User: A glutamate on one helix of my target, the arginine repressor from Oscillospiraceae, is flanked by arginines from a 72-residue minibinder. What surrounds it?

Target: MKAKRHAKILELIGQYAVNTQEELLGLLQKEGFEVTQATISRDIKELRLVKSMSSDGTYRYSVPHRGTDNKATDFNYSVIISEALREVDYAMNMVCVTCYKGLAQAACAAFDEMHWNGFVGSLAGEDTFFILMRNEQCAKDLCQELKKYISR

Starting binder: SAAEDYEEALNLFGQFLPDFRAFLRSPAGRGVTEADARRFFDRFIDDNAPDLRRYFEQYLPVVLHAWRRIMQ

Folding the sequences together gives this model.
């Protein structure tokens, strides 16, 4: 029931330029769902839907780029990392991530939520953040993976 | 909790950034200034998560970097 409603919401916002919760409620009612504004508000939070600027210059609810998982997804974090990362290297069990000016805090925040194997901890400055790995092999492997975000 | 709020803001920003970049690359994004980019980000926060505003402050540099790279 909830999963079916969530799937319909995603279909509707992809099909129509939905701007308000009232519009979404009306569309769902036409589809046979008996829901309240409170339920729609919760669904929007759980699906992580946002209103954002469309390429035609209008605000509307946006379909998530890599699916509908309400839990954190690596895609959302990876777009931040891809924007921020400039260079990655490692020494022993430390990975050094050099970012574009002022972006290390955001990049490190995104990295911390990705839960990499062998991760011990991180420390961010303004332009650079360091990642402590369990051992050198973990650092080398992570460095190789992070370098993939640098190609544009 | 604060940890949950931090993660929520991060996830929301991860959804904002691709849409913002696509908008800037489109005809509708022609002529967007730095001030406009700041206002679009501010509006996104107001529309989607005003109670989380303080957690978005660290992402403004990312917004301006993306704007600079596309518009300049």
């Amino acid at each position: 029931m909830k999963a079916k409603r969530h799937a319909k919401i995603l279909e509707l916002i992809g099909q129509y330029a939905v701007n308000t919760q009232e519009e979404l409620l009306g569309l769902l009612q036409k589809e046979g769902f008996e829901v309240t504004q409170a339920t729609i508000s919760r669904d929007i939070k759980e699906l992580r839907l946002v209103k954002s600027m469309s390429s035609d210059g209008t605000y509307r609810y946006s379909v998530p780029h890599r699916g509908t998982d309400n839990k954190a997804t690596d895609f959302n974090y990876s777009v931040i990392i891809s924007e921020a990362l400039r260079e990655v290297d490692y020494a022993m069990n430390m990975v050094c991530v050099t970012c574009y000016k002022g972006l290390a805090q955001a990049a490190c925040a995104a990295f911390d939520e990705m839960h990499w194997n062998g991760f011990v901890g991180s420390l961010a400055g303004e332009d650079t953040f360091f990642i402590l790995m369990r051992n050198e092999q973990c650092a080398k492997d992570l460095c190789q993976e992070l370098k993939k975000y640098i190609s544009r | 909790s604060a940890a949950e709020d931090y993660e929520e803001a991060l996830n929301l920003f991860g959804q904002f950034l691709p849409d913002f970049r696509a908008f800037l690359r489109s005809p509708a994004g022609r002529g967007v200034t730095e001030a406009d980019a700041r206002r679009f980000f501010d509006r996104f926060i107001d529309d989607n998560a005003p109670d989380l505003r303080r957690y978005f402050e660290q992402y403004l540099p990312v917004v301006l970097h993306a704007w600079r790279r596309i518009m300049q």

Advisor: That is target E83, salt-bridged to binder R21 on helix 1 and R69 on helix 3. Helix 1 also runs across target Y77, V79 and I80, while helix 2 covers the target strand from V50 to M53. All structures and binding effects here are computed, with nothing measured in an experiment. Each mutant is compared with the baseline, the best design so far.

User: What do G14W and F23M do in helix 1?

Advisor: Predicted affinity falls sharply. Tryptophan meets target I80 where glycine left only a glancing contact, and methionine keeps target M53 but loses G57. Binder E7 and L10 both lose target Y77, so the added bulk may displace the helix, though neither mutation is tested alone.

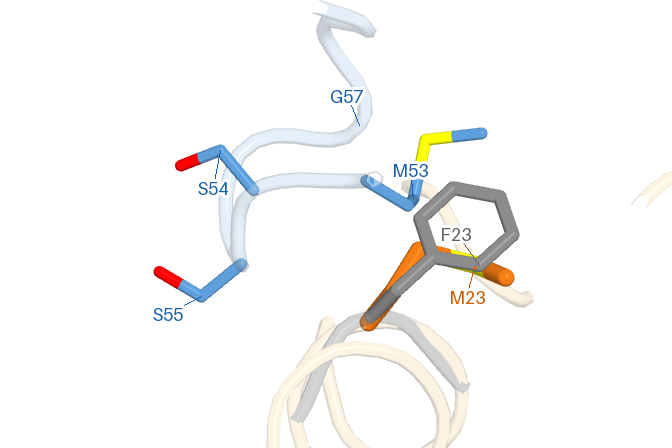
F23M near target M53 and G57, with the old binder overlaid on the new pose, the old side chain gray, the new orange and target residues blue. Throughout, dashed lines are the polar contacts of just the one model drawn; the description keeps to bonds found in a majority of the models.

User: And A28R, in the loop after helix 1?

Advisor: The modelled interaction is essentially unchanged. Alanine rests against target D56; arginine hydrogen-bonds to that residue's backbone and touches target G57. Binder S26 loses its packing with target S55, which may offset the gain.

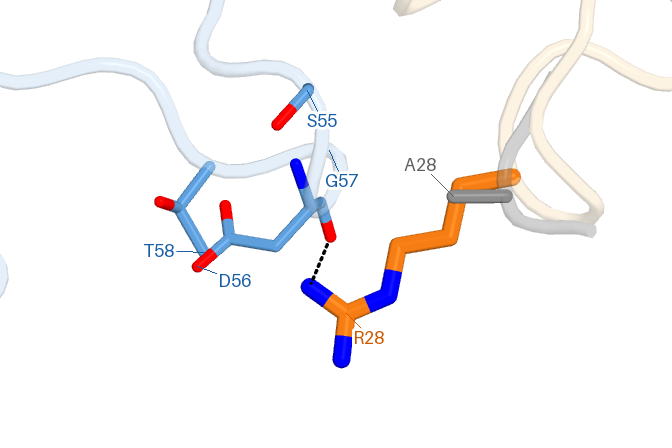
A28R beside target S55, D56 and G57.

User: What about A66Y in helix 3?

Advisor: Predicted affinity falls. The alanine's backbone hydrogen-bonds to target E83, whereas tyrosine only leans against it. The larger side chain probably disturbs that close approach.

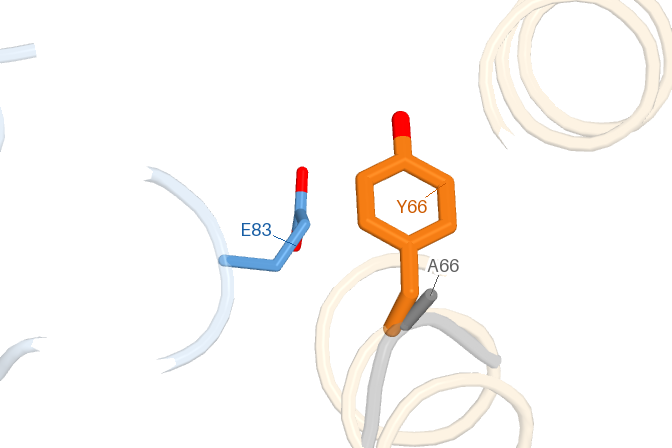
A66Y next to target E83.

User: How does Y59I, on the same helix, fare?

Advisor: It leaves predicted affinity about level, so the baseline stays. The binder's tyrosine touches target A106, and isoleucine finds no lasting partner, suggesting that this contact is dispensable.

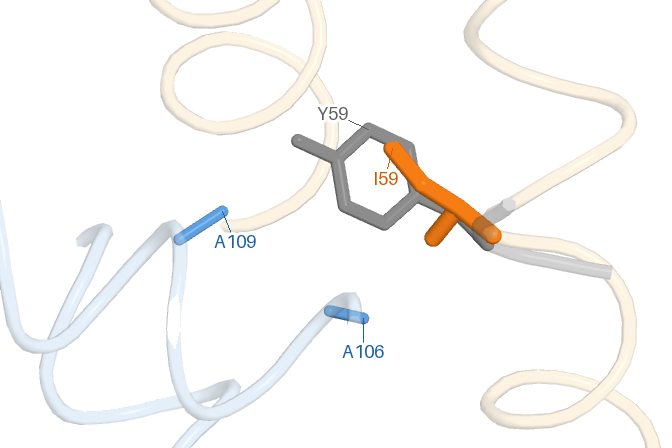
Binder Y59I with target A106 and A109.

User: And V62D, also in helix 3?

Advisor: The modelled interaction gets weaker. Valine lies against target E83, while aspartate contacts target L103 instead. A carboxylate is probably ill suited to a spot between another acid and a hydrophobic side chain.

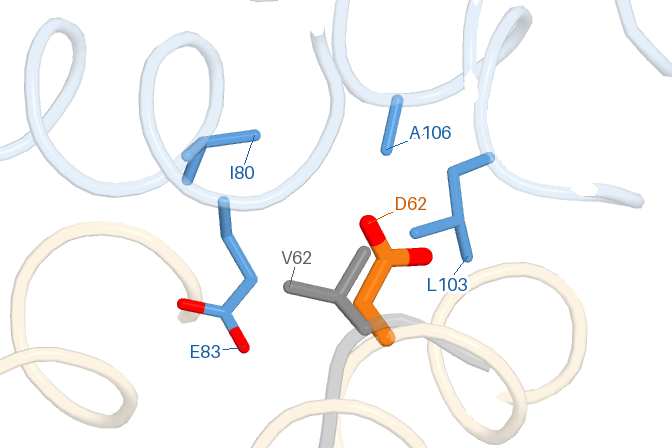
V62D among target I80, E83 and L103.

User: What happens with F13Y in helix 1 plus H65W in helix 3?

Advisor: Together they lower predicted affinity. Tyrosine mostly loses the phenylalanine's contact with target I80. Tryptophan keeps target Y100 but gives up E83 and L103, and binder A66 loses its hydrogen bond to target E83. Either larger residue could be the poor fit.

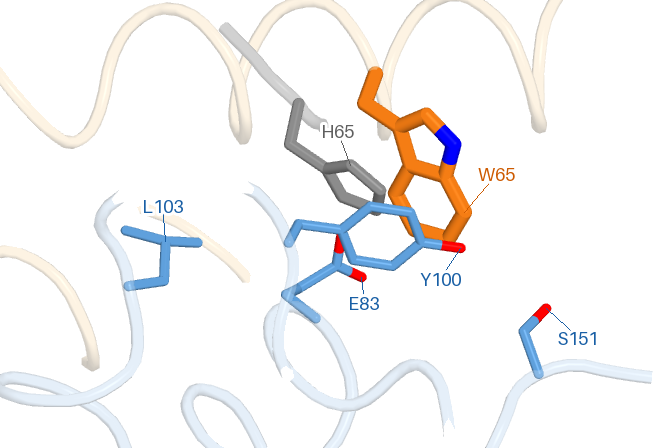
Binder H65W near target E83, Y100 and L103.

User: What does L10F do in helix 1?

Advisor: Predicted affinity hardly moves, and the starting design remains the baseline. Phenylalanine keeps the leucine's contacts with target Y77, I80, A110 and E113 and adds T73 and N76, but binder E7 loses its hydrogen bond to target Y77. Touching more surface need not help.

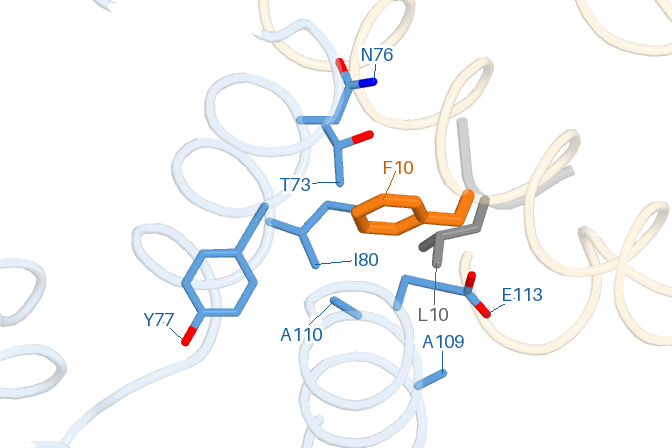
L10F among target T73, N76, Y77, I80 and E113.

User: And E7R, a turn earlier?

Advisor: The modelled interaction gets stronger, making this mutant the baseline. Glutamate hydrogen-bonds to target Y77 but sits close to the like charge of target E113. Arginine lies against E113 and forms a salt bridge, so replacing repulsion with attraction is the likely benefit.

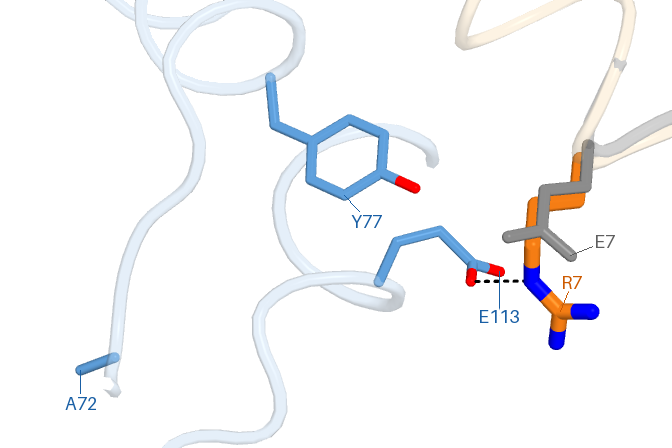
E7R with target Y77 and E113.

User: What about N11F and D19N, both in helix 1?

Advisor: Predicted affinity rises greatly, and both mutations join the baseline. Binder position 11 trades hydrogen bonds to target N76 and Y77 for contact with target P64 and R66, whose ring and long side chain offer surfaces suited to an aromatic. Binder position 19 loses its hydrogen bonds to target S52 and H65. Burying the phenylalanine is a plausible cause, but the two effects are not separated.

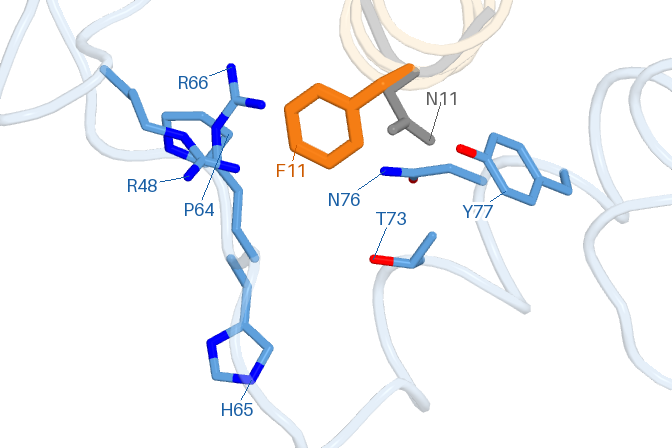
N11F among target P64, R66, N76 and Y77.

User: How about F23Y with S26E, where helix 1 meets the loop?

Advisor: There is no appreciable change in predicted affinity, so neither is kept. Tyrosine retains target M53 but loses G57. The serine only grazes target S55 in this baseline, and glutamate finds no stable partner.

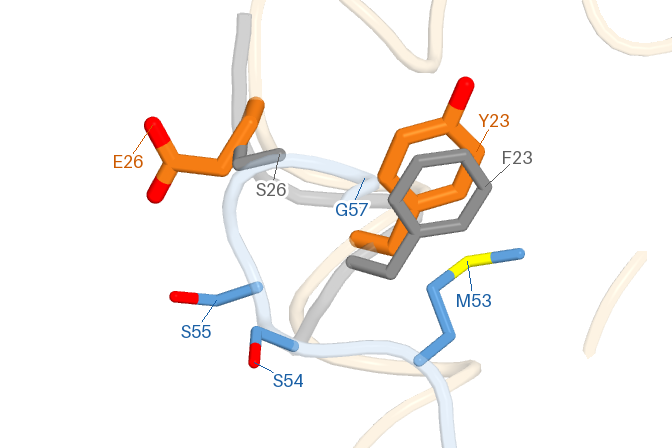
F23Y and S26E near target M53, S55 and G57.

User: What comes of Y6K, Q15F, P18H and A22E, all along helix 1?

Advisor: They strengthen the modelled interaction, and all four enter the baseline. Binder F15 adds target V50 to the glutamine's contact with P64. Binder H18 meets target F75 and V79, where proline met N76 and V79. Meanwhile binder K6 lets go of target A109, and E22 only brushes target S55. Better hydrophobic cover and removing a proline from a helix could both help, though no single mutation can be credited.

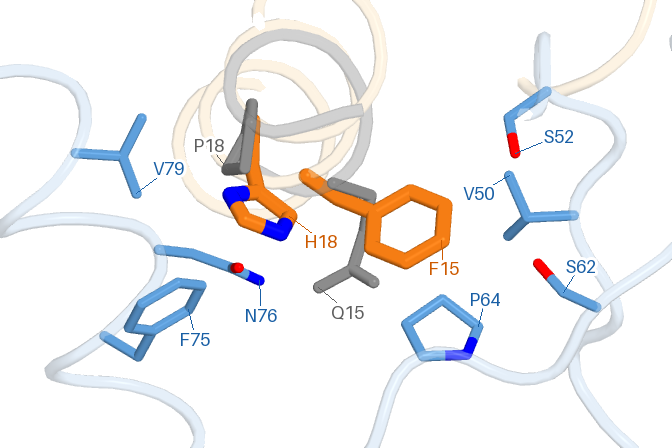
Q15F and P18H with target V50, P64, F75 and V79.

User: And L12V, in the same helix?

Advisor: Predicted affinity drops. Leucine only skims target V50 and R66, and valine skims R66 alone, so the contacts explain little. Valine's lower helix propensity may contribute.

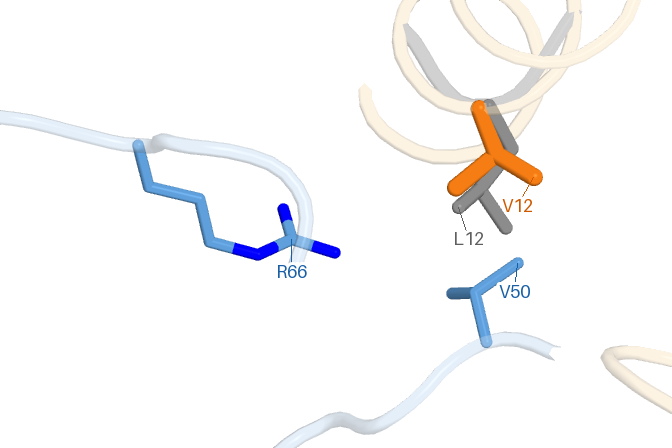
L12V near target V50 and R66.

User: What about R7Q, F23A and A28L together with F44V in helix 2?

Advisor: This mutant has a weaker modelled interaction. Glutamine hydrogen-bonds to target E113 but has no positive charge, and leucine reaches target G57. Shrinking binder F23 largely vacates target M53, while shrinking F44 uncovers target V50 and S52. Lost aromatic cover over the strand is one plausible cause.

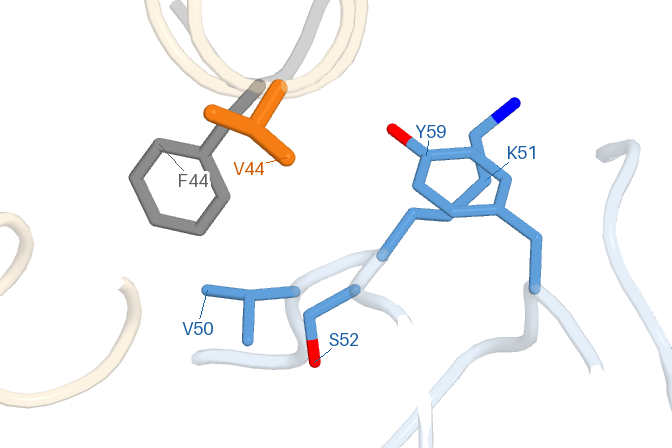
F44V beside target V50, K51, S52 and Y59.

User: How does N48W, in helix 2, do?

Advisor: It lowers predicted affinity. Tryptophan keeps target V50 and K51 and adds L49 and Y61, but loses the asparagine's hydrogen bond to the K51 backbone. Binder E8 also loses its salt bridges to target R48 and R66. Those polar links seem to outweigh the extra surface.

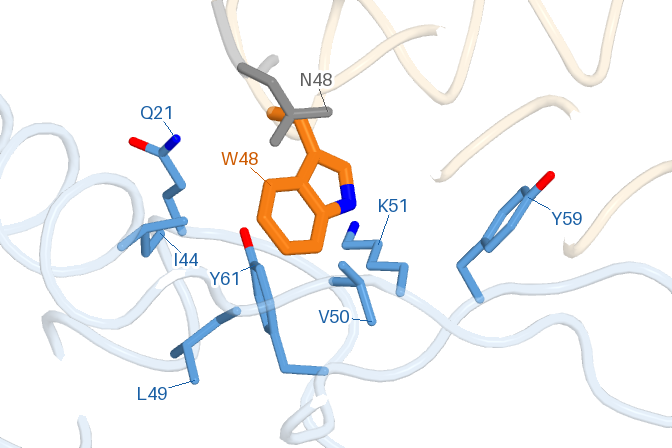
Binder N48W with target L49, V50, K51 and Y61.

User: And E8L, L10P, F13R and R21K in helix 1?

Advisor: The modelled interaction gets far weaker. Leucine cannot keep the salt bridges to target R48 and R66. Proline leaves target Y77, I80 and A109 for N76, and may distort the helix. Arginine stays on target I80 and pairs with E113, while lysine keeps the bridge to target E83 but loses the hydrogen bond to S82. The blame cannot be apportioned.

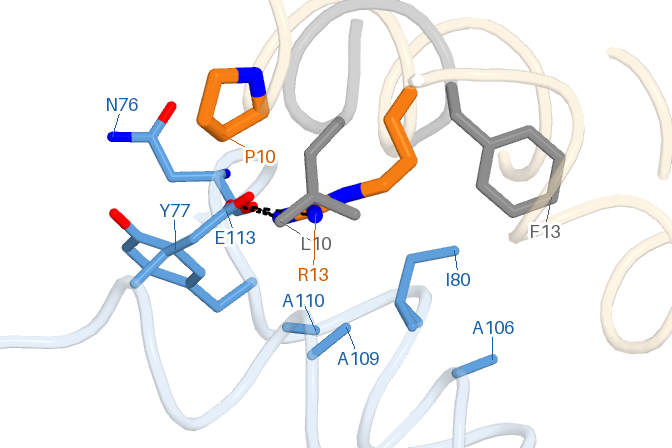
L10P and F13R among target N76, Y77, I80 and E113.

User: What if R7E, F11N, F15Q and H18P restore those starting residues?

Advisor: Predicted affinity falls steeply. Binder E7 again faces the negative charge of target E113, and N11 loses the ring's contacts with target P64, R66 and Y77. Binder Q15 gains hydrogen bonds to target N76 and the H65 backbone, and proline still touches target F75 and V79, evidently without compensating. The four baseline residues appear to matter as a group.

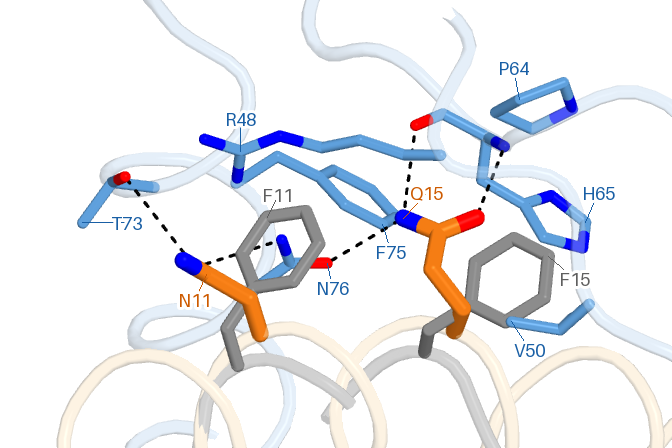
F15Q and F11N near target R48, V50, P64 and N76.

User: What about R7K, F11I and L17E in helix 1, with R69E in helix 3?

Advisor: A much weaker modelled interaction results. Lysine scarcely reaches target E113, and isoleucine retains only target R66. Binder E17 replaces contact with target V79, I80 and E83 with a like charge beside E83, and binder E69 loses the salt bridge there. Repulsion and lost packing probably combine.

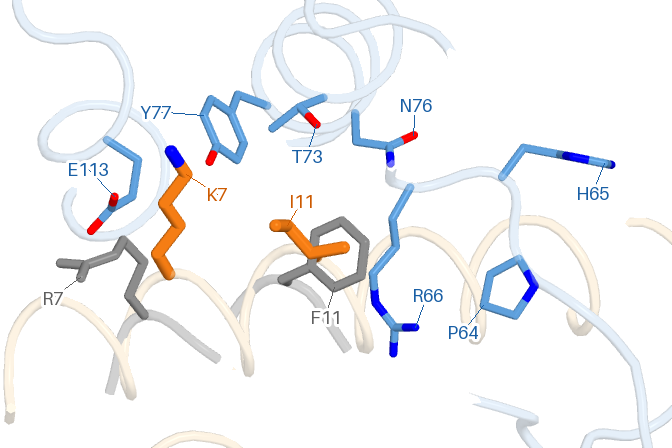
F11I and R7K with target P64, R66, Y77 and E113.

User: Which design is best overall, and what does this target want?

Advisor: The best carries Y6K, E7R, N11F, Q15F, P18H, D19N and A22E. Its predicted affinity is far above the starting design's, and its interface is modelled with confidence.

Final binder: SAAEDKREALFLFGFFLHNFREFLRSPAGRGVTEADARRFFDRFIDDNAPDLRRYFEQYLPVVLHAWRRIMQ

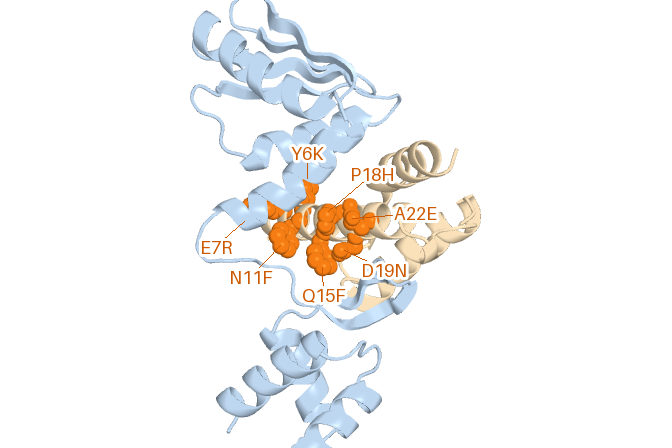
The final complex, with the target pale blue, the binder pale orange and side chains that differ from the start as orange spheres.

The predictions favor matched charges: binder R7 near target E113, E8 by target R48 and R66, and R21 and R69 around target E83. Of these, only the arginine at 7 is supported by a single mutation.

They also favor a largely hydrophobic face on helix 1, with binder L10, F13 and L17 around target I80, phenylalanines at 11 and 15 around target P64, and histidine at 18 by target F75 and V79. Aromatics at binder 23 and 44 cover the target strand, and binder N48 hydrogen-bonds to its backbone. Much of this evidence comes from combined mutations.

The predictions disfavor acids at binder 7, 17, 62 and 69, which lie near target glutamates, as well as bulky rings at 48 and 66 and valine at 12. Tryptophan at 14 and proline at 10 are also suspect, though neither is tested alone.